# Tuning a minibinder against an Amoebophrya ABM domain

The starting design is a 66-residue minibinder that lays two helices and their connecting loop against a helical stretch of its target, an ABM domain-containing protein from an unclassified Amoebophrya.

Target sequence: MTSANNQAEQTVAIYVTVEIKTDRIDDFMEAMAFNTLESRKEPGCLRFDLLKSSEKENTYHFYEIYTNAAGLAAHRETPAYKKWAAFKESGGVVSQSVSKANGLLLQ

Starting binder: QKLSEEDEREMMREIREAIAETIERFGRGNAKISRAGSSNLFTDEEIMFVIQVRVQKIIHKYMARL

Computed backbone of the complex, before any changes:
Amino acid sequence: MTSANNQAEQTVAIYVTVEIKTDRIDDFMEAMAFNTLESRKEPGCLRFDLLKSSEKENTYHFYEIYTNAAGLAAHRETPAYKKWAAFKESGGVVSQSVSKANGLLLQ
Amino acid sequence: QKLSEEDEREMMREIREAIAETIERFGRGNAKISRAGSSNLFTDEEIMFVIQVRVQKIIHKYMARL
Repeated sequence: MTSANNQAEQTVAIYVTVEIKTDRIDDFMEAMAFNTLESRKEPGCLRFDLLKSSEKENTYHFYEIYTNAAGLAAHRETPAYKKWAAFKESGGVVSQSVSKANGLLLQ
Repeated sequence: QKLSEEDEREMMREIREAIAETIERFGRGNAKISRAGSSNLFTDEEIMFVIQVRVQKIIHKYMARL
């Protein structure tokens, strides 16, 4: 059955770019390495990649794919995500951008 | 300039604890057992990356005291 409201069942892809304060890189790396591996345990998380920019200092990317919006919402309730959120609240992030997409052909 | 004996012992204790905790959380003991055998959720390389990051932070913390 085809549904006009397929967005709730569509994969959600998120591409995040962050610039981190130089003196906070150790804290960032600990929080995000932990978040990366813990996220891969989540049944709704299809991919979580931690990337370091090859072009800009102190700049990292996260490439995340969730089964649907509910999977993303569940991710945001995890202790791993909350540790990352606490790092951001502490002022470690200079800047952040987020791009969202839906999967069309995924590996 | 060198760490005091007390700081060195505490640093090594923190390192051992970080390694043990990381292995417990992501190590092979958390693999699923199936008809084809046990499969690990994470590779050794992924686990070592987390260990390296945690150890580096600990070392930097103690070196900052010098």

From the binder's first helix, Arg25 and Phe26 rest on the target's Phe34 and Glu38. The loop's Phe42 lies against target Leu37, Arg40 and Lys41. Along the second helix, Phe49, Val50 and Val53 cover a patch including target Met29, Ala33 and Leu37. Polar contacts flank it: binder Glu46 pairs with target Arg40, while binder Arg54, Lys57 and His60 meet the acidic cluster of Asp26, Asp27 and Glu30.

All structures and binding effects here are computed predictions, not measurements. Each variant carries one binder mutation and is compared with the parent, the best design up to that point.

## 1. Asn40Asp

How does Asn40Asp affect the favourability of binding?

Result: It is predicted to be unaffected. Neither side chain keeps a steady contact with the target from this loop position, so the added charge has no partner. The starting design remains the parent.

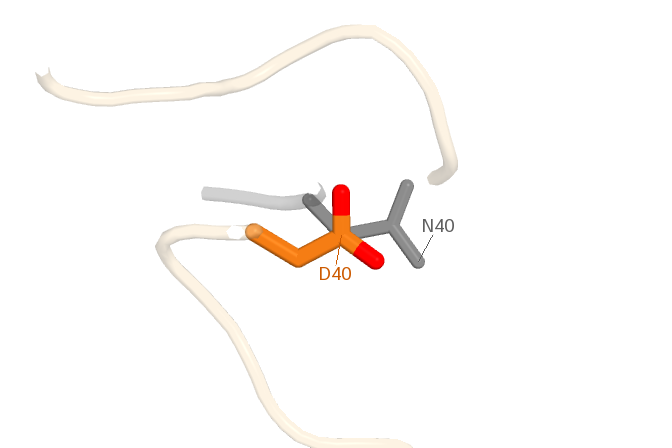
Asn40Asp, with the old side chain gray and the new one orange; target residues, blue in these close-ups, are too distant to appear. Here and below, any dashes link polar atoms that lie close in one sampled model; the discussion ignores those that don't recur across predictions.

## 2. Ile19Thr

Is Ile19Thr worth making?

Result: Not for binding, where no change is expected. This first-helix position makes no lasting target contact with either isoleucine or the smaller, more polar threonine. Ile19 stays.

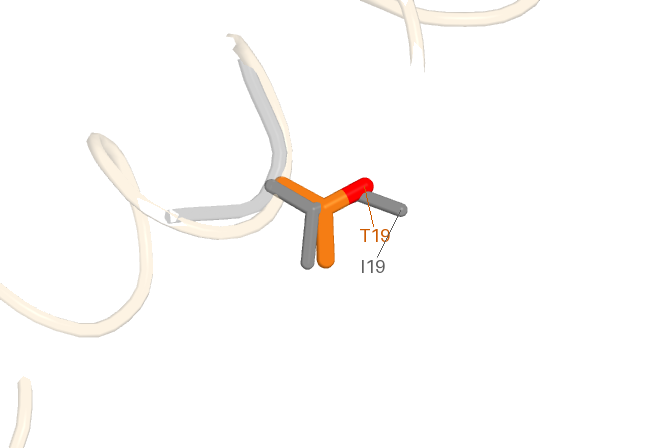
Ile19Thr, with no target residue close enough to draw.

## 3. Glu46Leu

True or false: the Glu46Leu variant and the parent bind about equally?

Result: False; the variant is predicted to bind far worse. On the second helix, Glu46 packs against target Leu37 and forms a salt bridge with target Arg40. With leucine, the binder has no reliable modelled placement. Leucine could offer hydrophobic contact, so the missing negative charge is a plausible cause.

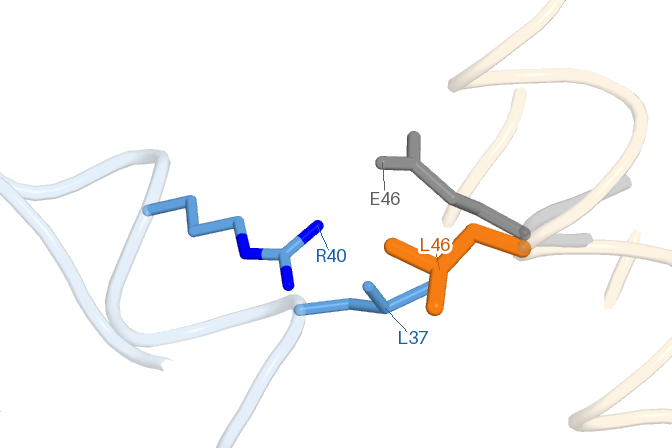
Glu46Leu laid onto the parent's pose, beside target Leu37 and Arg40.

## 4. Ile33Arg

What does Ile33Arg do to the favourability of binding?

Result: It goes up in the prediction. Ile33, on the first helix, has no steady target contact, whereas arginine packs against target Lys41. The binder's loop joins in: Asn40 packs on and hydrogen-bonds to that lysine, and Leu41 makes a backbone hydrogen bond to it. Meanwhile binder Arg25 gives up its contacts with target Glu38 and Lys41.

Arginine and lysine are both positive, so the benefit probably comes from packing and the loop's new hydrogen bonds. This variant becomes the parent.

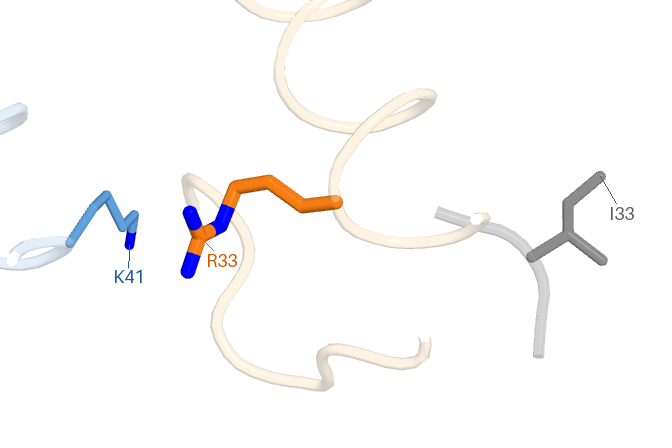
Ile33Arg beside target Lys41, with the old binder laid onto the new pose.

## 5. Phe42Gln

Would Phe42Gln be a worthwhile change?

Result: Probably not; binding is predicted to fall sharply. The loop's Phe42 rests on target Leu37 and Lys41, and glutamine holds on to neither. Binder Arg33's packing and the loop's hydrogen bonds to Lys41 also disappear, although binder Arg25 recovers its original contacts. The aromatic ring seems to anchor the loop in a way a flexible, polar side chain cannot.

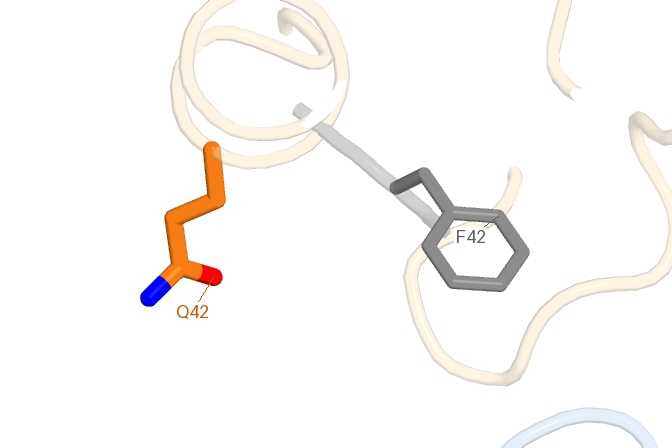
Phe42Gln, with the old binder laid onto the new pose and no target residue near enough to show.

## 6. Glu46Tyr

Claim: Glu46Tyr leaves binding about where the parent has it. True or false?

Result: False; predicted binding is much weaker. In this parent, Glu46 touches target Leu37 and pairs with both Arg40 and Lys41. The tyrosine variant cannot be placed on the target with confidence. A bulky, uncharged ring is probably a poor match for these basic neighbours.

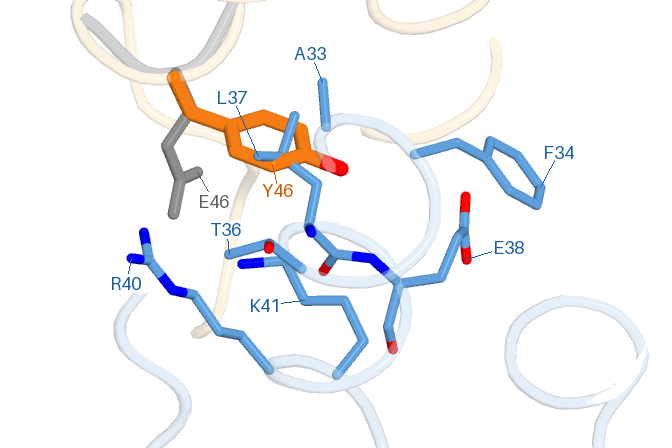
Glu46Tyr laid onto the parent's pose, among target residues including Leu37, Arg40 and Lys41.

## 7. His60Lys

How does binding respond to His60Lys?

Result: It is predicted to become less favourable. Late in the second helix, His60 packs against target Asp26 and hydrogen-bonds to it. Lysine keeps the packing and substitutes a salt bridge, while binder Val50 gains contact with target Leu37. These contacts do not explain the loss, though histidine's more rigid ring may suit the spot better.

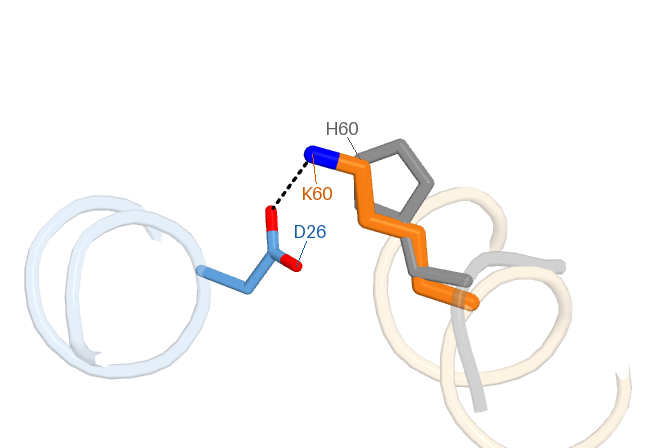
His60Lys next to target Asp26.

## 8. Arg54Gln

Is there a case for Arg54Gln?

Result: Probably not, as a large drop in binding is predicted. Arg54, on the second helix, forms a salt bridge with target Glu30. The shorter, neutral glutamine only grazes that residue, and binder Phe26 loses its packing on target Leu37. Both charge and reach probably matter here.

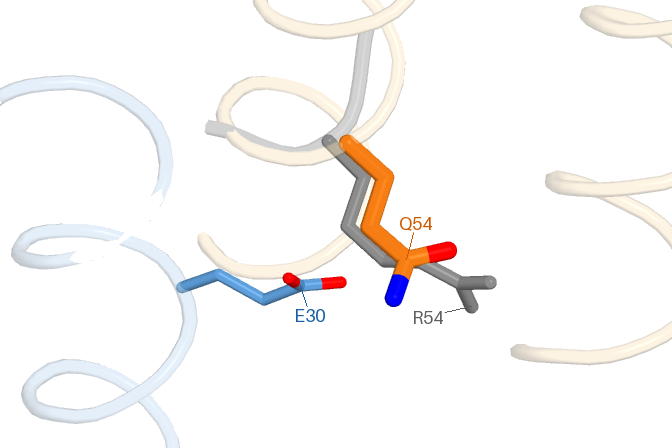
Arg54Gln next to target Glu30.

## 9. Arg54Asn

True or false: the Arg54Asn variant binds about as well as the parent?

Result: False; it is expected to bind far worse. Asparagine also replaces the salt bridge with a glancing touch on target Glu30. This time no other contact is lost, which points to the ion pair as the likely cause in both variants.

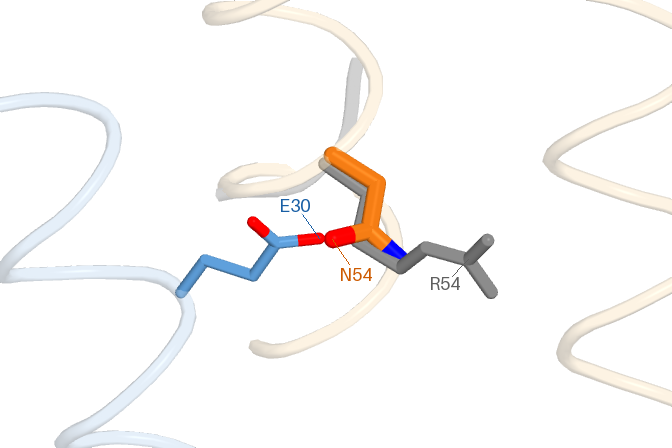
Arg54Asn beside target Glu30.

## 10. Glu46Arg

Which way does Glu46Arg move the favourability of binding?

Result: Steeply down, by prediction. Arginine packs on target Leu37 and Arg40, but puts a positive charge near Arg40 where glutamate offered salt bridges. Binder Asn40 and Leu41 let go of target Lys41. Extra packing by binder Phe26 and Val50 does not compensate, and repulsion is a likely contributor.

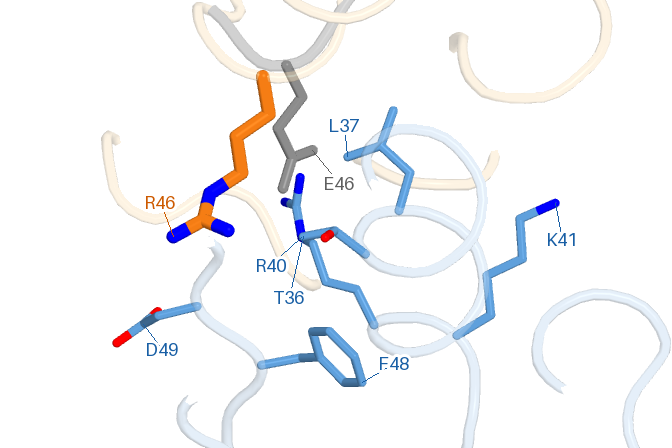
Glu46Arg among target residues including Leu37, Arg40 and Lys41.

## 11. Arg33Tyr

Does Arg33Tyr earn a place in the binder?

Result: Probably not; weaker binding is predicted. Tyrosine lacks arginine's packing on target Lys41, and the loop's hydrogen bonds to that lysine vanish. Binder Arg25 returns to target Glu38 and Lys41, much as it sat with Ile33. Arginine therefore appears to support the loop arrangement in a way neither of these alternatives does.

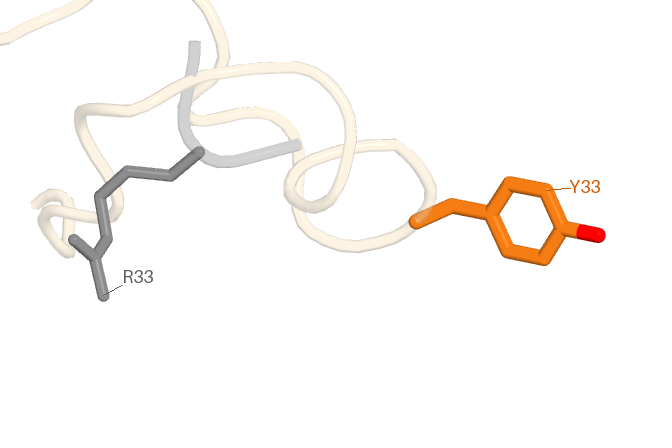
Arg33Tyr, with the old binder laid onto the new pose and no target residue in drawing range.

## 12. Lys57Arg

Claim: the Lys57Arg variant and the parent bind about equally. True or false?

Result: False; the variant's predicted binding is far worse. At this second-helix position, both side chains pack on target Asp26 and form salt bridges with Asp27 and Glu30. The contacts leave the drop unexplained, but it shows that preserving charge does not guarantee a harmless swap. Lys57 stays.

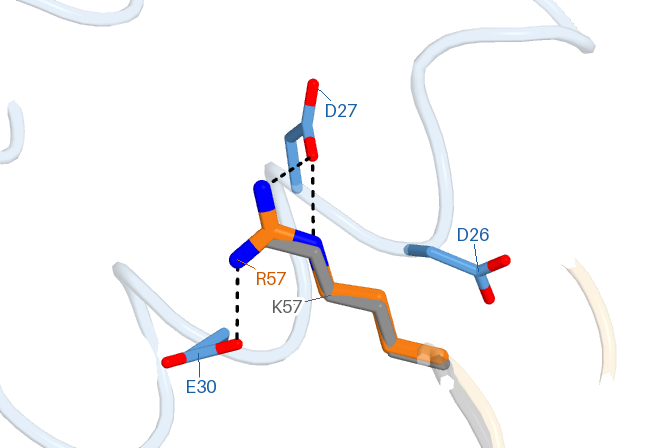
Lys57Arg facing target Asp26, Asp27 and Glu30.

## 13. Arg25Tyr

How is the favourability of binding affected by Arg25Tyr?

Result: It is predicted to rise. In the parent, Arg25 on the first helix only packs against target Phe34, having lost its salt bridge when Arg33 arrived. Tyrosine keeps that packing and adds a hydrogen bond to target Glu38. A ring tipped with a hydroxyl plausibly suits this pairing of aromatic and acidic neighbours. The variant, carrying Tyr25 and Arg33, becomes the parent.

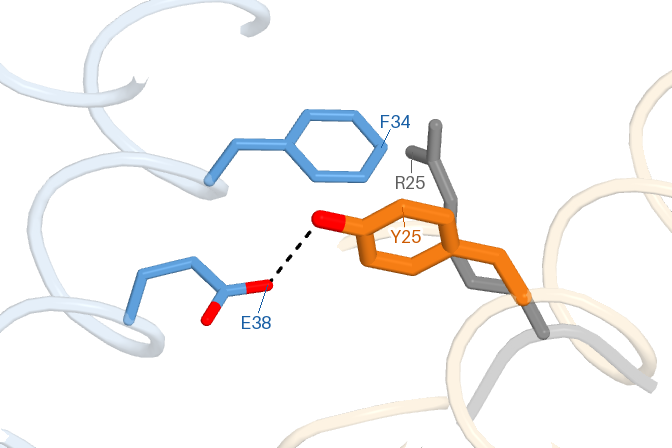
Arg25Tyr beside target Phe34 and Glu38.

## 14. Glu46Asp

Is Glu46Asp worth adopting?

Result: Not for binding; no change is expected. Aspartate still packs on target Leu37 but loses the salt bridge with target Arg40, so that bridge is apparently dispensable in this parent. Unlike leucine, tyrosine and arginine, aspartate keeps a negative charge near the basic patch, which may be what counts. Glu46 stays.

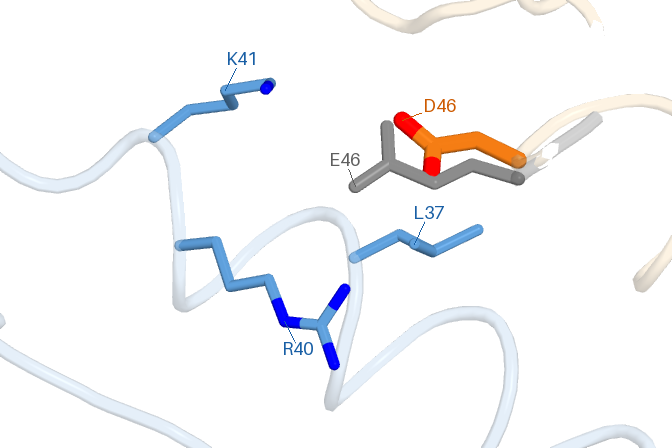
Glu46Asp near target Leu37, Arg40 and Lys41.

## 15. Ser39Asp

True or false: Ser39Asp and the parent bind about equally?

Result: True, as modelled. Although its loop neighbours engage the target, position 39 makes no steady contact as serine or aspartate. The parent is unchanged.

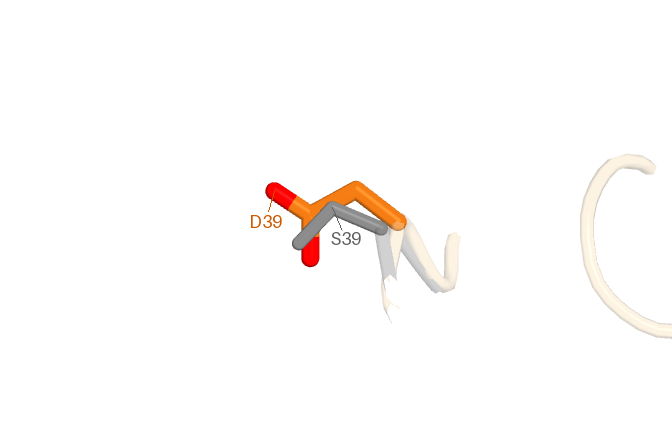
Ser39Asp, with no target residue close enough to appear.

## 16. Glu8Arg

What happens to binding with Glu8Arg?

Result: It is predicted to stay about the same. Neither residue engages the target from this spot early in the first helix, which probably explains why reversing the charge matters so little. Glu8 stays.

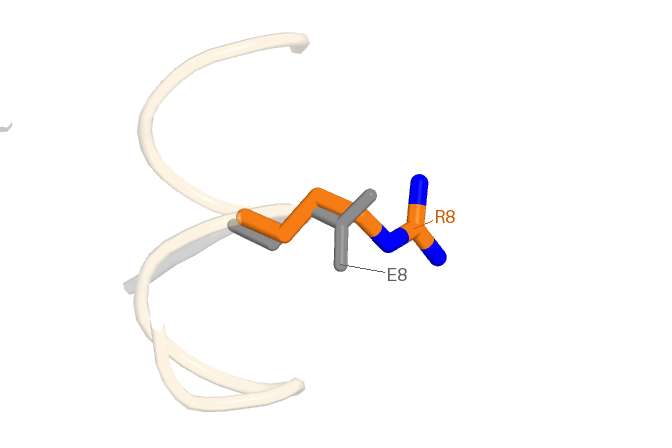
Glu8Arg, with no target residue within drawing distance.

## 17. Asn40Asp

Is Asn40Asp worth making in the current parent?

Result: Not for binding, which is expected to hold level. Unlike in the starting design, binder Asn40 now packs on target Lys41 and hydrogen-bonds to it. Aspartate keeps the packing and forms a salt bridge instead. The cost of stripping water from a charged group may offset the attraction. Asn40 stays.

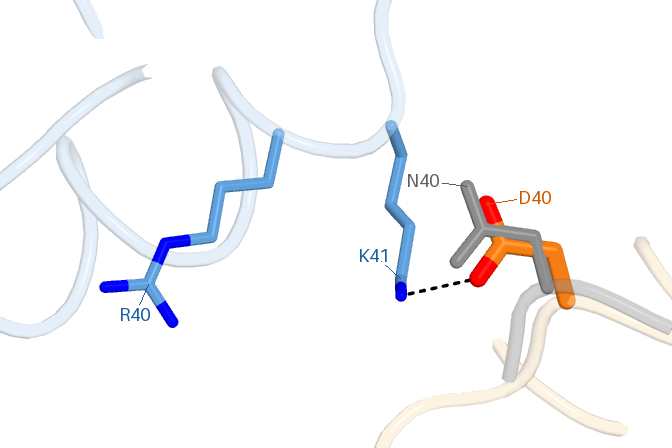
Asn40Asp near the target's Arg40 and Lys41.

## 18. Glu24Arg

Claim: the Glu24Arg variant binds about as well as the parent. True or false?

Result: True, according to the prediction. Position 24 adjoins the binder's interface residues Tyr25 and Phe26, but neither glutamate nor arginine holds a target contact there. Glu24 stays.

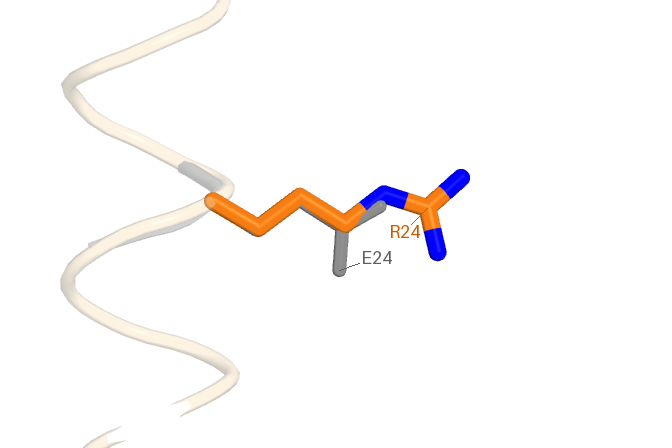
Glu24Arg, with no target residue near enough to draw.

## 19. Ser34Arg

How does Ser34Arg affect the favourability of binding?

Result: No real shift is predicted. Like the serine it replaces, this first-helix arginine finds no steady partner on the target, despite sitting next to binder Arg33. The mutation is not kept.

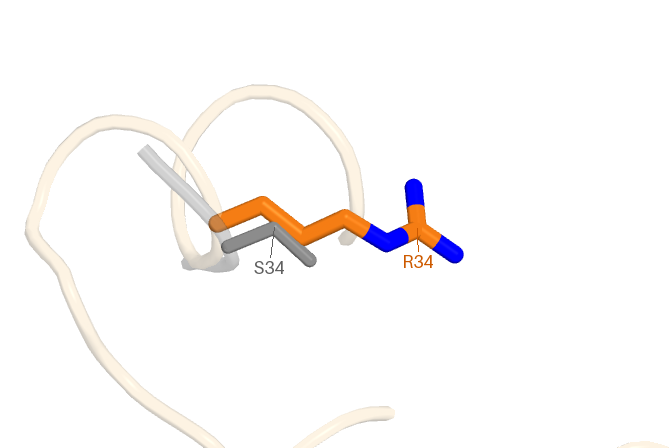
Ser34Arg, with no target residue close enough to show.

## What this target wants from a binder

The best design combines Ile33Arg and Arg25Tyr. It has a confidently modelled interface and is predicted to bind better than the starting design.

Final binder: QKLSEEDEREMMREIREAIAETIEYFGRGNAKRSRAGSSNLFTDEEIMFVIQVRVQKIIHKYMARL

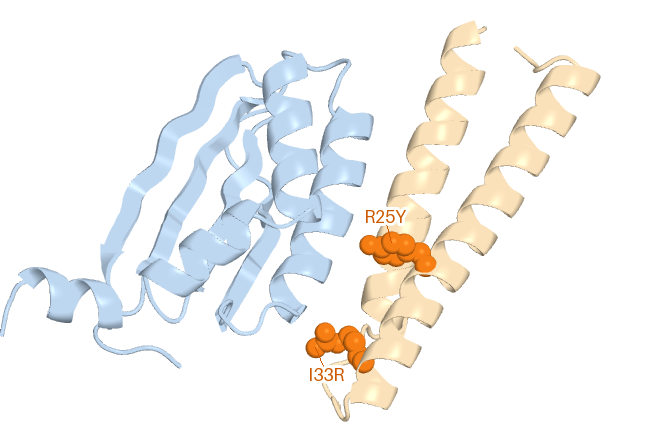
The final complex, with the target pale blue, the binder pale orange and the side chains that differ from the start as orange spheres.

Around the target's Leu37, Arg40 and Lys41, the predictions favor an aromatic anchor at binder position 42 and an acidic residue at 46. They also favor Arg33, which comes with hydrogen bonds from binder positions 40 and 41 to target Lys41. With Arg33 present, Tyr25 is preferred for spanning target Phe34 and Glu38.

At the target's acidic cluster, they favor binder Arg54 for Glu30, Lys57 for Asp27 and Glu30, and His60 for Asp26. Binder Phe26, Phe49, Val50 and Val53 supply hydrophobic packing over target Met29, Ala33, Phe34 and Leu37, though no variant tests them.

The changes to avoid, by these predictions, are glutamine at binder position 42, leucine, tyrosine or arginine at 46, neutral amides at 54, tyrosine at 33, arginine at 57 and lysine at 60. Mutations at positions that stay out of contact with the target bring no expected gain.